The target is an MBL fold metallo-hydrolase.

Target sequence: MKITWFGGTTVRVHLGGMILVVDAAGAPTGIDQAELLSGADRSVSLSSPDPSLSVIDPTGWRPRRVRRAIDENEREEPVELFLIGDGSLLIEAVGEPPLVLLCGPPPRFGRWADDSVLVMFGAGEEMAASATLLLDIARPRLIVLAAPESEVDPAISAIAEHLGGAGLVALETGLALEV

Starting nanobody, numbered sequentially along the chain: EVQLLESGGGLVQAGDSLRLSCAASGRTFSDYDMGWFRQAPGKEREFVAAINWDGSIKYYADSVKGRFTISRDNAKNTVYLQMNSLKPEDTAIYYCAAELASPFQRFSRRGDYQYWGQGTQVTVSS

Folding the sequences together gives this model.
């Protein structure tokens, strides 16, 4: 998967052969909307979510089973989107780790979170508190801090001792993370 | 101490592809995060791409995403930059860089990279 952060909660995700843009309308001033949305297959808003998106309890959720039969050449929904908690998004594609865009306190997760990539936004103290709570119950593959450097630096100091085997990465605007 | 040697640069036309290689010697290559940087004449050195020690995490500058691919082969102590759909603005000296891996990774154009190669010239004509 590829993740590009544009500031705030605005991200462009290439996952499952599709391009998803999150919070395009809320992008920081100076972001070219046409370029941001270029080639996008879907656009979603976390603040005004599409009512057709499923709201799920992430503690009970299970990743889709990969079909490996030769007669299974394609899937109807290469990427599925689920609303979790208040304003957070779970994104699934077969063959990719689960992707969480976490915009508030972490909900309780199932065991699937141990393989997940979690993107956190907002103030460094809130990200550190959320990551610490999360790391008590799950060990994600990667925690991604999508925030300004002034918020990231104090968050790293608070999170690093709790990581265990989880990775920790800070984004810069305009860089593409590939996992 | 790690020593880095870039190769694969040259003169190509716009739309062509090139593959840069960076051979590492000295210390255990799998302990290092690796990066590619470039510097055009009269400009500051800029970040191109980075890859962590086991290749599970990659970063790309926005200007090269979708066109360039970073990879590594830890058995051969080599990092690669596959450059597709080259443009005249990709003309630069390309540098390989290494930094001791850590649980936290910060990718920036000024980097905390400790070891640098001598660079290889890439020239893209229109």
């Amino acid at each position: 998967m590829k993740i590009t952060w544009f500031g705030g909660t605005t991200v462009r995700v290439h996952l499952g052969g599709m391009i998803l843009v999150v919070d395009a309308a809320g992008a920081p001033t100076g972001i070219d909307q046409a370029e941001l949305l270029s080639g996008a297959d879907r656009s979603v808003s976390l603040s005004s979510p599409d009512p057709s998106l499923s709201v799920i309890d992430p503690t009970g959720w299970r990743p889709r089973r990969v079909r490996r039969a030769i007669d299974e050449n394609e899937r109807e929904e290469p990427v599925e989107l689920f609303l979790i908690g208040d304003g957070s998004l779970l994104i699934e594609a077969v063959g990719e780790p689960p992707l969480v865009l976490l915009c508030g306190p972490p909900p309780r997760f199932g065991r699937w979170a141990d393989d997940s990539v979690l993107v956190m936004f907002g103030a460094g103290e809130e990200m550190a508190a959320s990551a610490t709570l999360l790391l008590d119950i799950a060990r994600p593959r990667l925690i991604v801090l999508a925030a300004p450097e002034s918020e990231v630096d104090p968050a790293i100091s608070a999170i690093a001792e709790h990581l265990g085997g989880a990775g920790l990465v800070a984004l810069e605007t305009g860089l593409a993370l590939e996992v | 101490e790690v020593q880095l040697l870039e190769s694969g640069g040259g003169l190509v036309q716009a739309g062509d592809s090139l593959r840069l290689s960076c051979a590492a010697s000295g210390r255990t290559f799998s302990d290092y995060d690796m990066g590619w940087f470039r510097q055009a004449p009269g400009k500051e050195r800029e970040f191109v791409a980075a890859i962590n020690w086991d290749g599970s995490i990659k970063y790309y500058a926005d200007s090269v995403k979708g066109r360039f691919t970073i990879s590594r082969d830890n058995a051969k102590n080599t990092v690669y930059l596959q450059m597709n759909s080259l443009k005249p603005e990709d003309t630069a000296i390309y540098y390989c860089a290494a930094e001791l891996a850590s649980p936290f990774q910060r990718f920036s154009r000024r980097g905390d990279y400790q070891y640098w190669g001598q660079g290889t010239q890439v020239t893209v004509s229109s």

All structures and binding effects described here are inferred by computation, not observed in experiments.

## Variant 1: position 57

The first mutation puts lysine in place of Ile57, a binder CDR2 residue that rests against target Leu142. The variant underperforms the starting design in silico. Lysine keeps that contact and adds target Val169, while binder Tyr60 loses its hydrogen bond to target Glu178. A charge probably suits this nonpolar patch poorly.

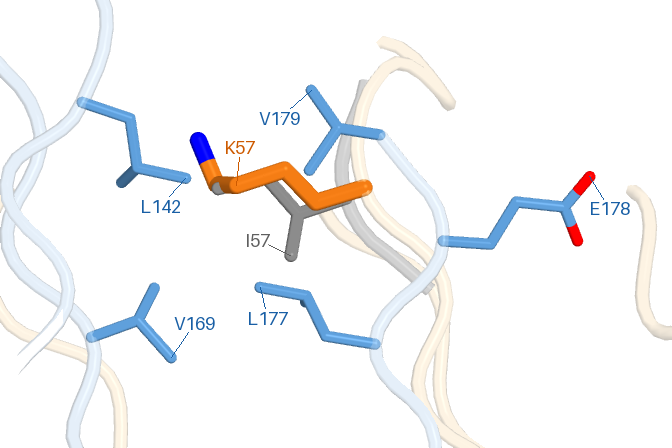
Lysine (orange) in place of Ile57 (gray), with target Leu142, Val169 and Leu177 in blue. The close-ups each come from a single predicted structure, whose polar contacts are dashed; the description keeps to bonds found in a majority of the models.

## Variant 2: position 58

Methionine goes in place of Lys58, which lies against target Glu178 and shares a backbone hydrogen bond with it. This is expected to reduce affinity. Both contacts survive, so they do not explain the result, though lysine's charge may help near the glutamate.

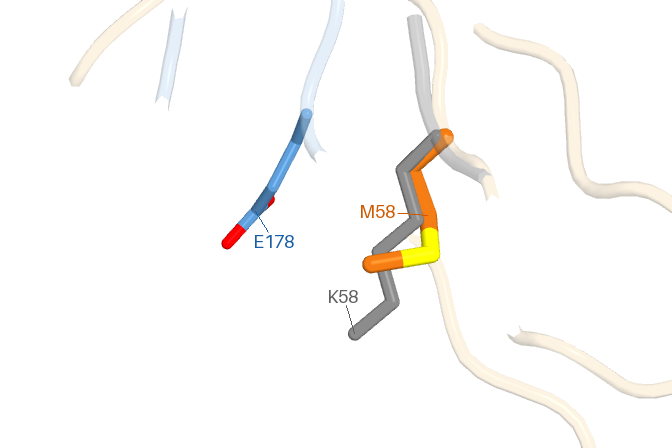
Methionine in place of Lys58, beside target Glu178.

## Variant 3: position 105

In CDR3, methionine stands in place of Gln105, whose backbone pairs with target Leu168 and Ala170. The variant is a far better predicted binder and becomes the incumbent. The pairing persists, and the new side chain meets target Gly167 and Val169. Nearby, binder Phe107 reaches that same valine, and binder Ser108 gains a hydrogen bond to target Glu172. Methionine likely covers this nonpolar stretch of strand better than a polar amide can.

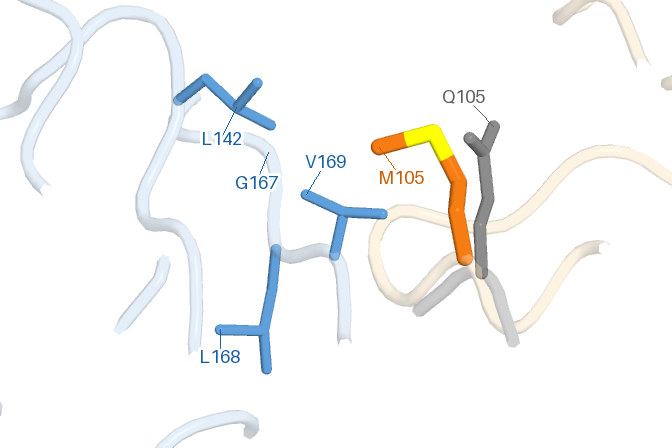
Methionine in place of Gln105, with target Gly167, Leu168 and Val169.

## Variant 4: position 108

This variant has arginine in place of Ser108, the hydrogen-bond partner of target Glu172. It is much less likely to bind, by the model. Arginine forms a salt bridge with the glutamate and touches target Leu175, apparent gains that leave the outcome unexplained. Accommodating so long and flexible a side chain may be costly.

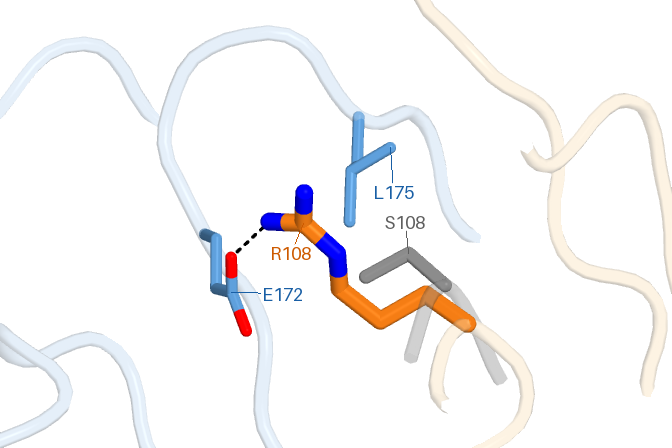
Arginine in place of Ser108, near target Glu172 and Leu175.

## Variant 5: positions 56 and 104

Histidine in place of Ser56 accompanies tryptophan in place of Phe104. The serine grazes target Glu178 and Val179, while the phenylalanine sits against target Ile156 and Leu168. The pair is predicted to be very harmful. Histidine stays peripheral, and tryptophan keeps both contacts while adding target Ala160. The larger ring may fit poorly between helix and strand, but neither mutation is tested alone.

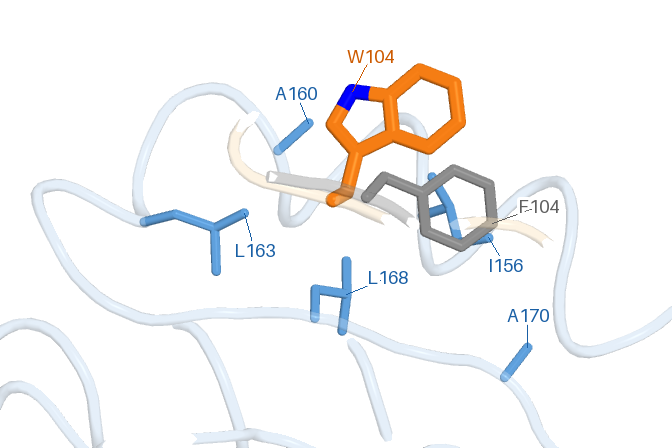
Tryptophan in place of Phe104, among target Ile156, Ala160 and Leu168.

## Variant 6: positions 58 and 106

The mutations are phenylalanine in place of Lys58, which pairs with target Glu178, and histidine in place of Arg106, which forms a salt bridge with target Asp153. The variant greatly underperforms the incumbent in silico. No reliable bound arrangement emerges, so its contacts are unknown. Removing positive charges beside acidic target residues is a plausible cause.

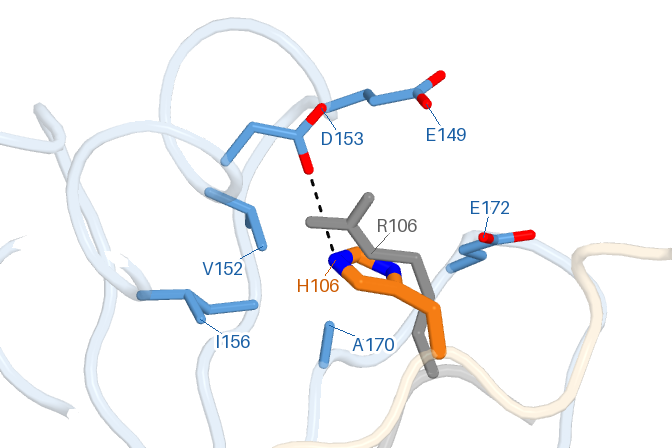
Histidine in place of Arg106, with target Glu149, Asp153 and Ile156.

## Variant 7: positions 59, 104 and 105

Here valine is in place of Tyr59, glutamine in place of Phe104 and leucine in place of Met105. On the target, the tyrosine touches Leu171, Leu175, Ala176 and Leu177 and bonds to the Glu172 backbone; the phenylalanine meets Ile156 and Leu168, and the methionine Gly167 and Val169.

The result is a poorer predicted binder. Valine retains target Leu175 and Leu177, leucine keeps the backbone pairing and target Val169, and glutamine touches only target Ala160. Reduced nonpolar contact is a likely cause, though no single mutation can be blamed.

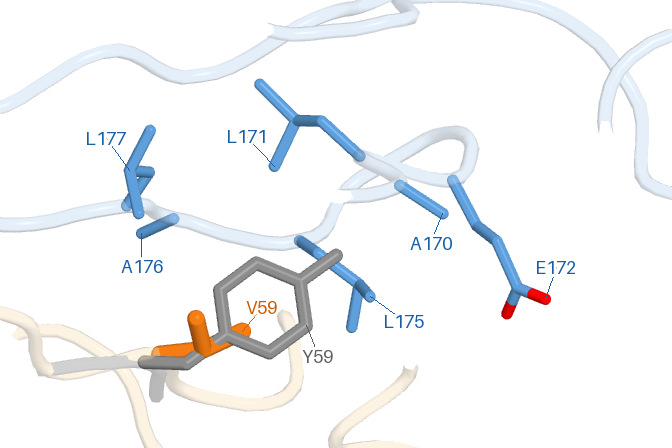
Valine in place of Tyr59, facing target Leu171, Leu175 and Leu177.

## Variant 8: positions 59, 107 and 108

This variant carries phenylalanine in place of Tyr59, valine in place of Phe107 and isoleucine in place of Ser108. The old residues contact the target's Leu171–Leu177 stretch, Val169 and Glu172, respectively. Predicted binding is about unchanged, and the incumbent stays. Phenylalanine meets target Val169 and Leu177, isoleucine meets target Leu175, and valine makes no lasting contact. Gains and losses may cancel.

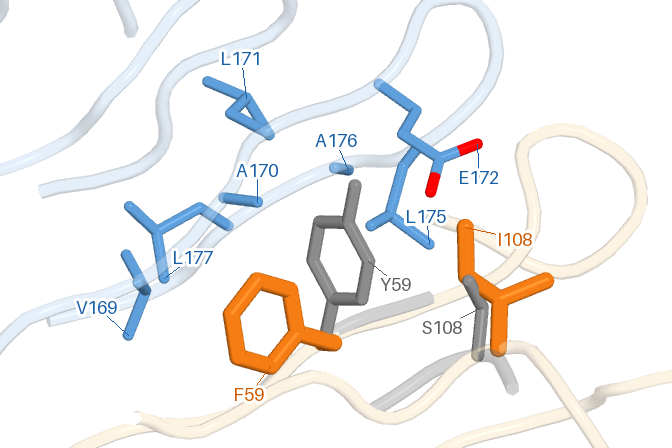
Phenylalanine in place of Tyr59 and isoleucine in place of Ser108, with target Val169, Glu172, Leu175 and Leu177.

## Variant 9: positions 57, 103 and 108

Phenylalanine goes in place of Ile57, arginine in place of Pro103 and tyrosine in place of Ser108. Their previous target partners are Leu142, the Leu168 backbone and Glu172, respectively. Together they are expected to reduce affinity. On the target, phenylalanine adds Val179, arginine adds Leu163 and a bond to the Gly164 backbone, and tyrosine leans on Glu172 and Leu175 without serine's hydrogen bond. The extra contacts may not repay the added bulk.

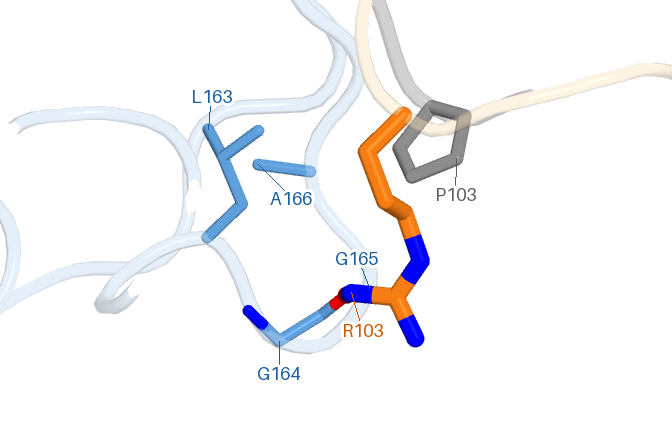
Arginine in place of Pro103, near target Leu163 and Gly164.

## Variant 10: positions 56 and 59

Threonine in place of Ser56, at the edge of target Glu178 and Val179, comes with isoleucine in place of Tyr59, which spans the target's Leu171–Leu177 stretch. The variant outperforms the incumbent in silico, and both mutations carry forward. Threonine remains marginal, while isoleucine touches just target Leu175 and Leu177. A compact aliphatic group may suit these leucines, but the contacts show no clear gain and either mutation could be responsible.

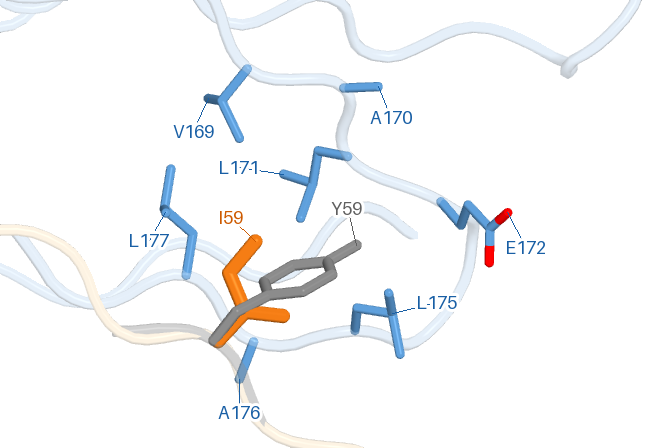
Isoleucine in place of Tyr59, with target Leu171, Leu175 and Leu177.

## Variant 11: positions 57, 59 and 108

The mutations are threonine in place of Ile57, leucine in place of Ile59 and isoleucine in place of Ser108. The outgoing residues touch target Leu142, the Leu175/Leu177 pair and Glu172, respectively. By the model, this variant is less likely to bind. Threonine only skims the target, leucine trades target Leu175 for Val169, and isoleucine lies against target Glu172 and Leu175 with no hydrogen bond. Looser coverage of target Leu142 may contribute.

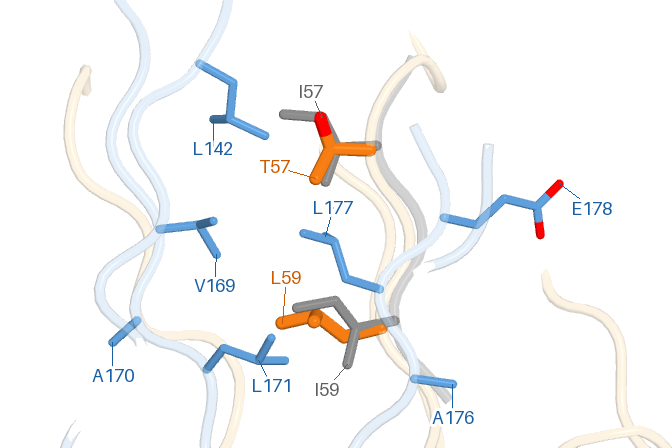
Leucine in place of Ile59 and threonine in place of Ile57, with target Leu142, Val169 and Leu177.

## Variant 12: positions 59, 108 and 114

Tyrosine returns in place of Ile59, with alanine in place of Ser108 and glutamate in place of Gln114. The isoleucine touches target Leu175 and Leu177, the serine bonds to target Glu172, and the glutamine has no stable partner. The combination is predicted to be harmful. Tyrosine recovers its earlier contacts, alanine loses the hydrogen bond, and glutamate remains unengaged. The lost bond or the reversion could account for this, but the effects cannot be separated.

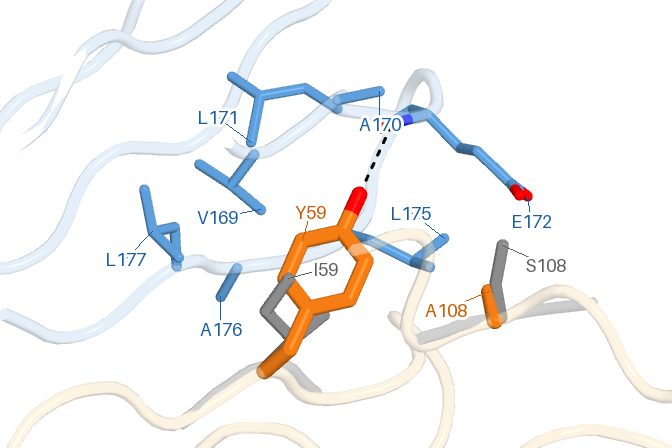
Tyrosine in place of Ile59 and alanine in place of Ser108, near target Glu172, Leu175 and Leu177.

## Variant 13: position 107

Isoleucine stands in place of Phe107, which touches target Val169. This yields a much poorer predicted binder. Isoleucine meets target Leu175 instead, and binder Met105, Ser108 and Arg109 lose their respective contacts with target Val169, Glu172 and Glu149. The spread of losses suggests that this side chain unsettles CDR3.

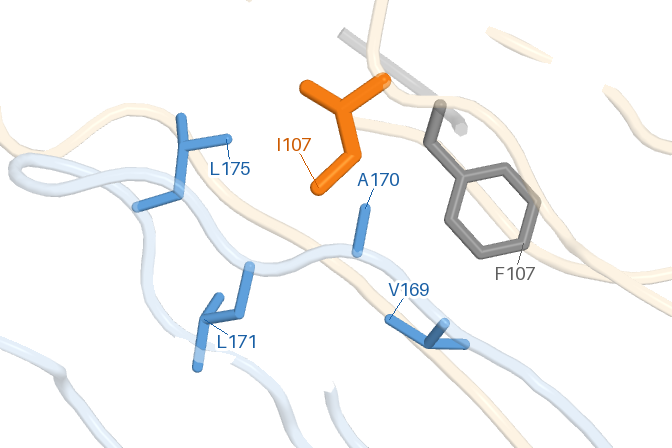
Isoleucine in place of Phe107, with target Val169 and Leu175.

## Variant 14: position 106

Isoleucine goes in place of Arg106, which forms salt bridges with target Glu149 and Asp153. It is expected to reduce affinity sharply. The new residue touches target Ile156, but the bridges vanish, and binder Met105 loses its contact with target Val169 and its backbone bond to target Ala170. The acidic helix face probably needs a positive partner, which may also steady the loop.

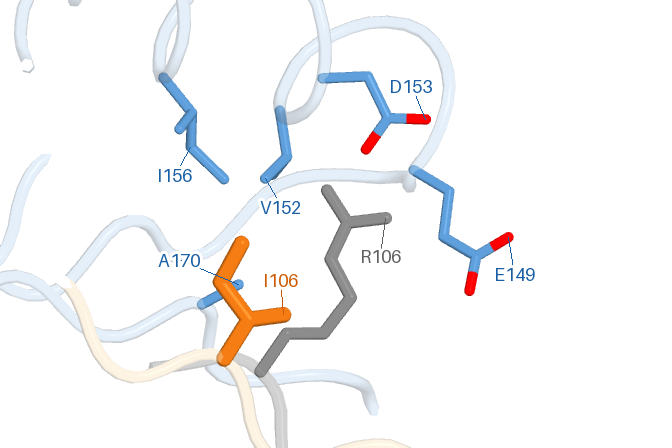
Isoleucine in place of Arg106, facing target Glu149, Asp153 and Ile156.

## Variant 15: positions 99, 102 and 107

This variant has lysine in place of Glu99, glycine in place of Ser102 and leucine in place of Phe107. Of the old residues, only the phenylalanine consistently touches the target, at Val169. The set is predicted to be helpful and becomes the incumbent. None of the new residues holds a lasting contact, although binder Ile57 gains target Val179 and binder Arg106 gains target Ala170. The benefit may be indirect, through loop shape or overall charge, and cannot be assigned to one mutation.

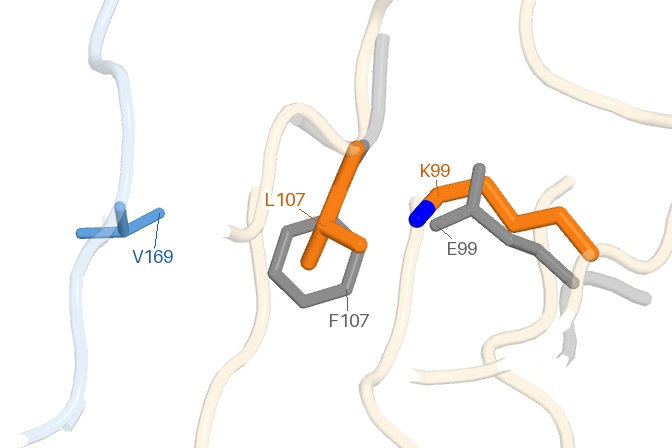
Leucine in place of Phe107 and lysine in place of Glu99, with target Val169.

## The resulting design

Variant 15 is the best overall and a far better predicted binder than the start. It carries the new residues Thr56, Ile59, Lys99, Gly102, Met105 and Leu107.

Final sequence: EVQLLESGGGLVQAGDSLRLSCAASGRTFSDYDMGWFRQAPGKEREFVAAINWDGTIKIYADSVKGRFTISRDNAKNTVYLQMNSLKPEDTAIYYCAAKLAGPFMRLSRRGDYQYWGQGTQVTVSS

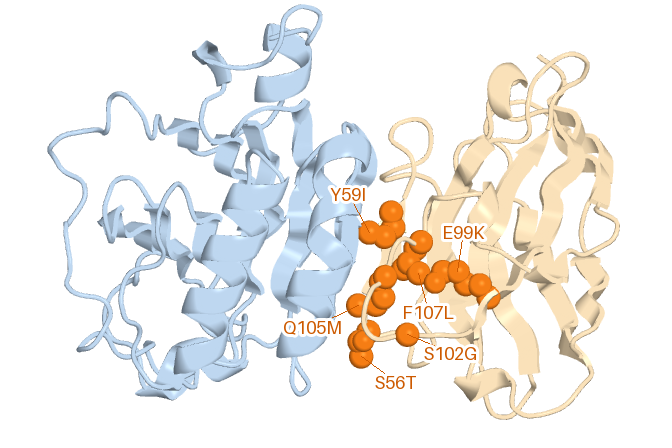
The final complex, with the target pale blue, the binder pale orange and the side chains that differ from the start as orange spheres.

The predictions favor a binder that pairs its backbone with the target's strands: binder Lys58 and Tyr60 with target Glu178 and Ala176, and binder Pro103 and Met105 with the target's Leu168–Ala170 segment. Around those bonds they favor nonpolar side chains. Binder Met105 over target Val169 is the best-supported choice. Binder Ile57 covers target Leu142 and, on evidence from combined mutations only, binder Ile59 suits target Leu175 and Leu177, while binder Phe104 suits target Ile156 and Leu168.

Facing the target's acidic residues, the model prefers binder Arg106 at Glu149 and Asp153, binder Lys58 at Glu178, and the small binder Ser108 at Glu172. It disfavors removing either positive charge, or placing lysine at binder position 57, isoleucine at 107 or arginine at 108. Enlarging a side chain merely to add contacts is not a dependable route to better predicted binding.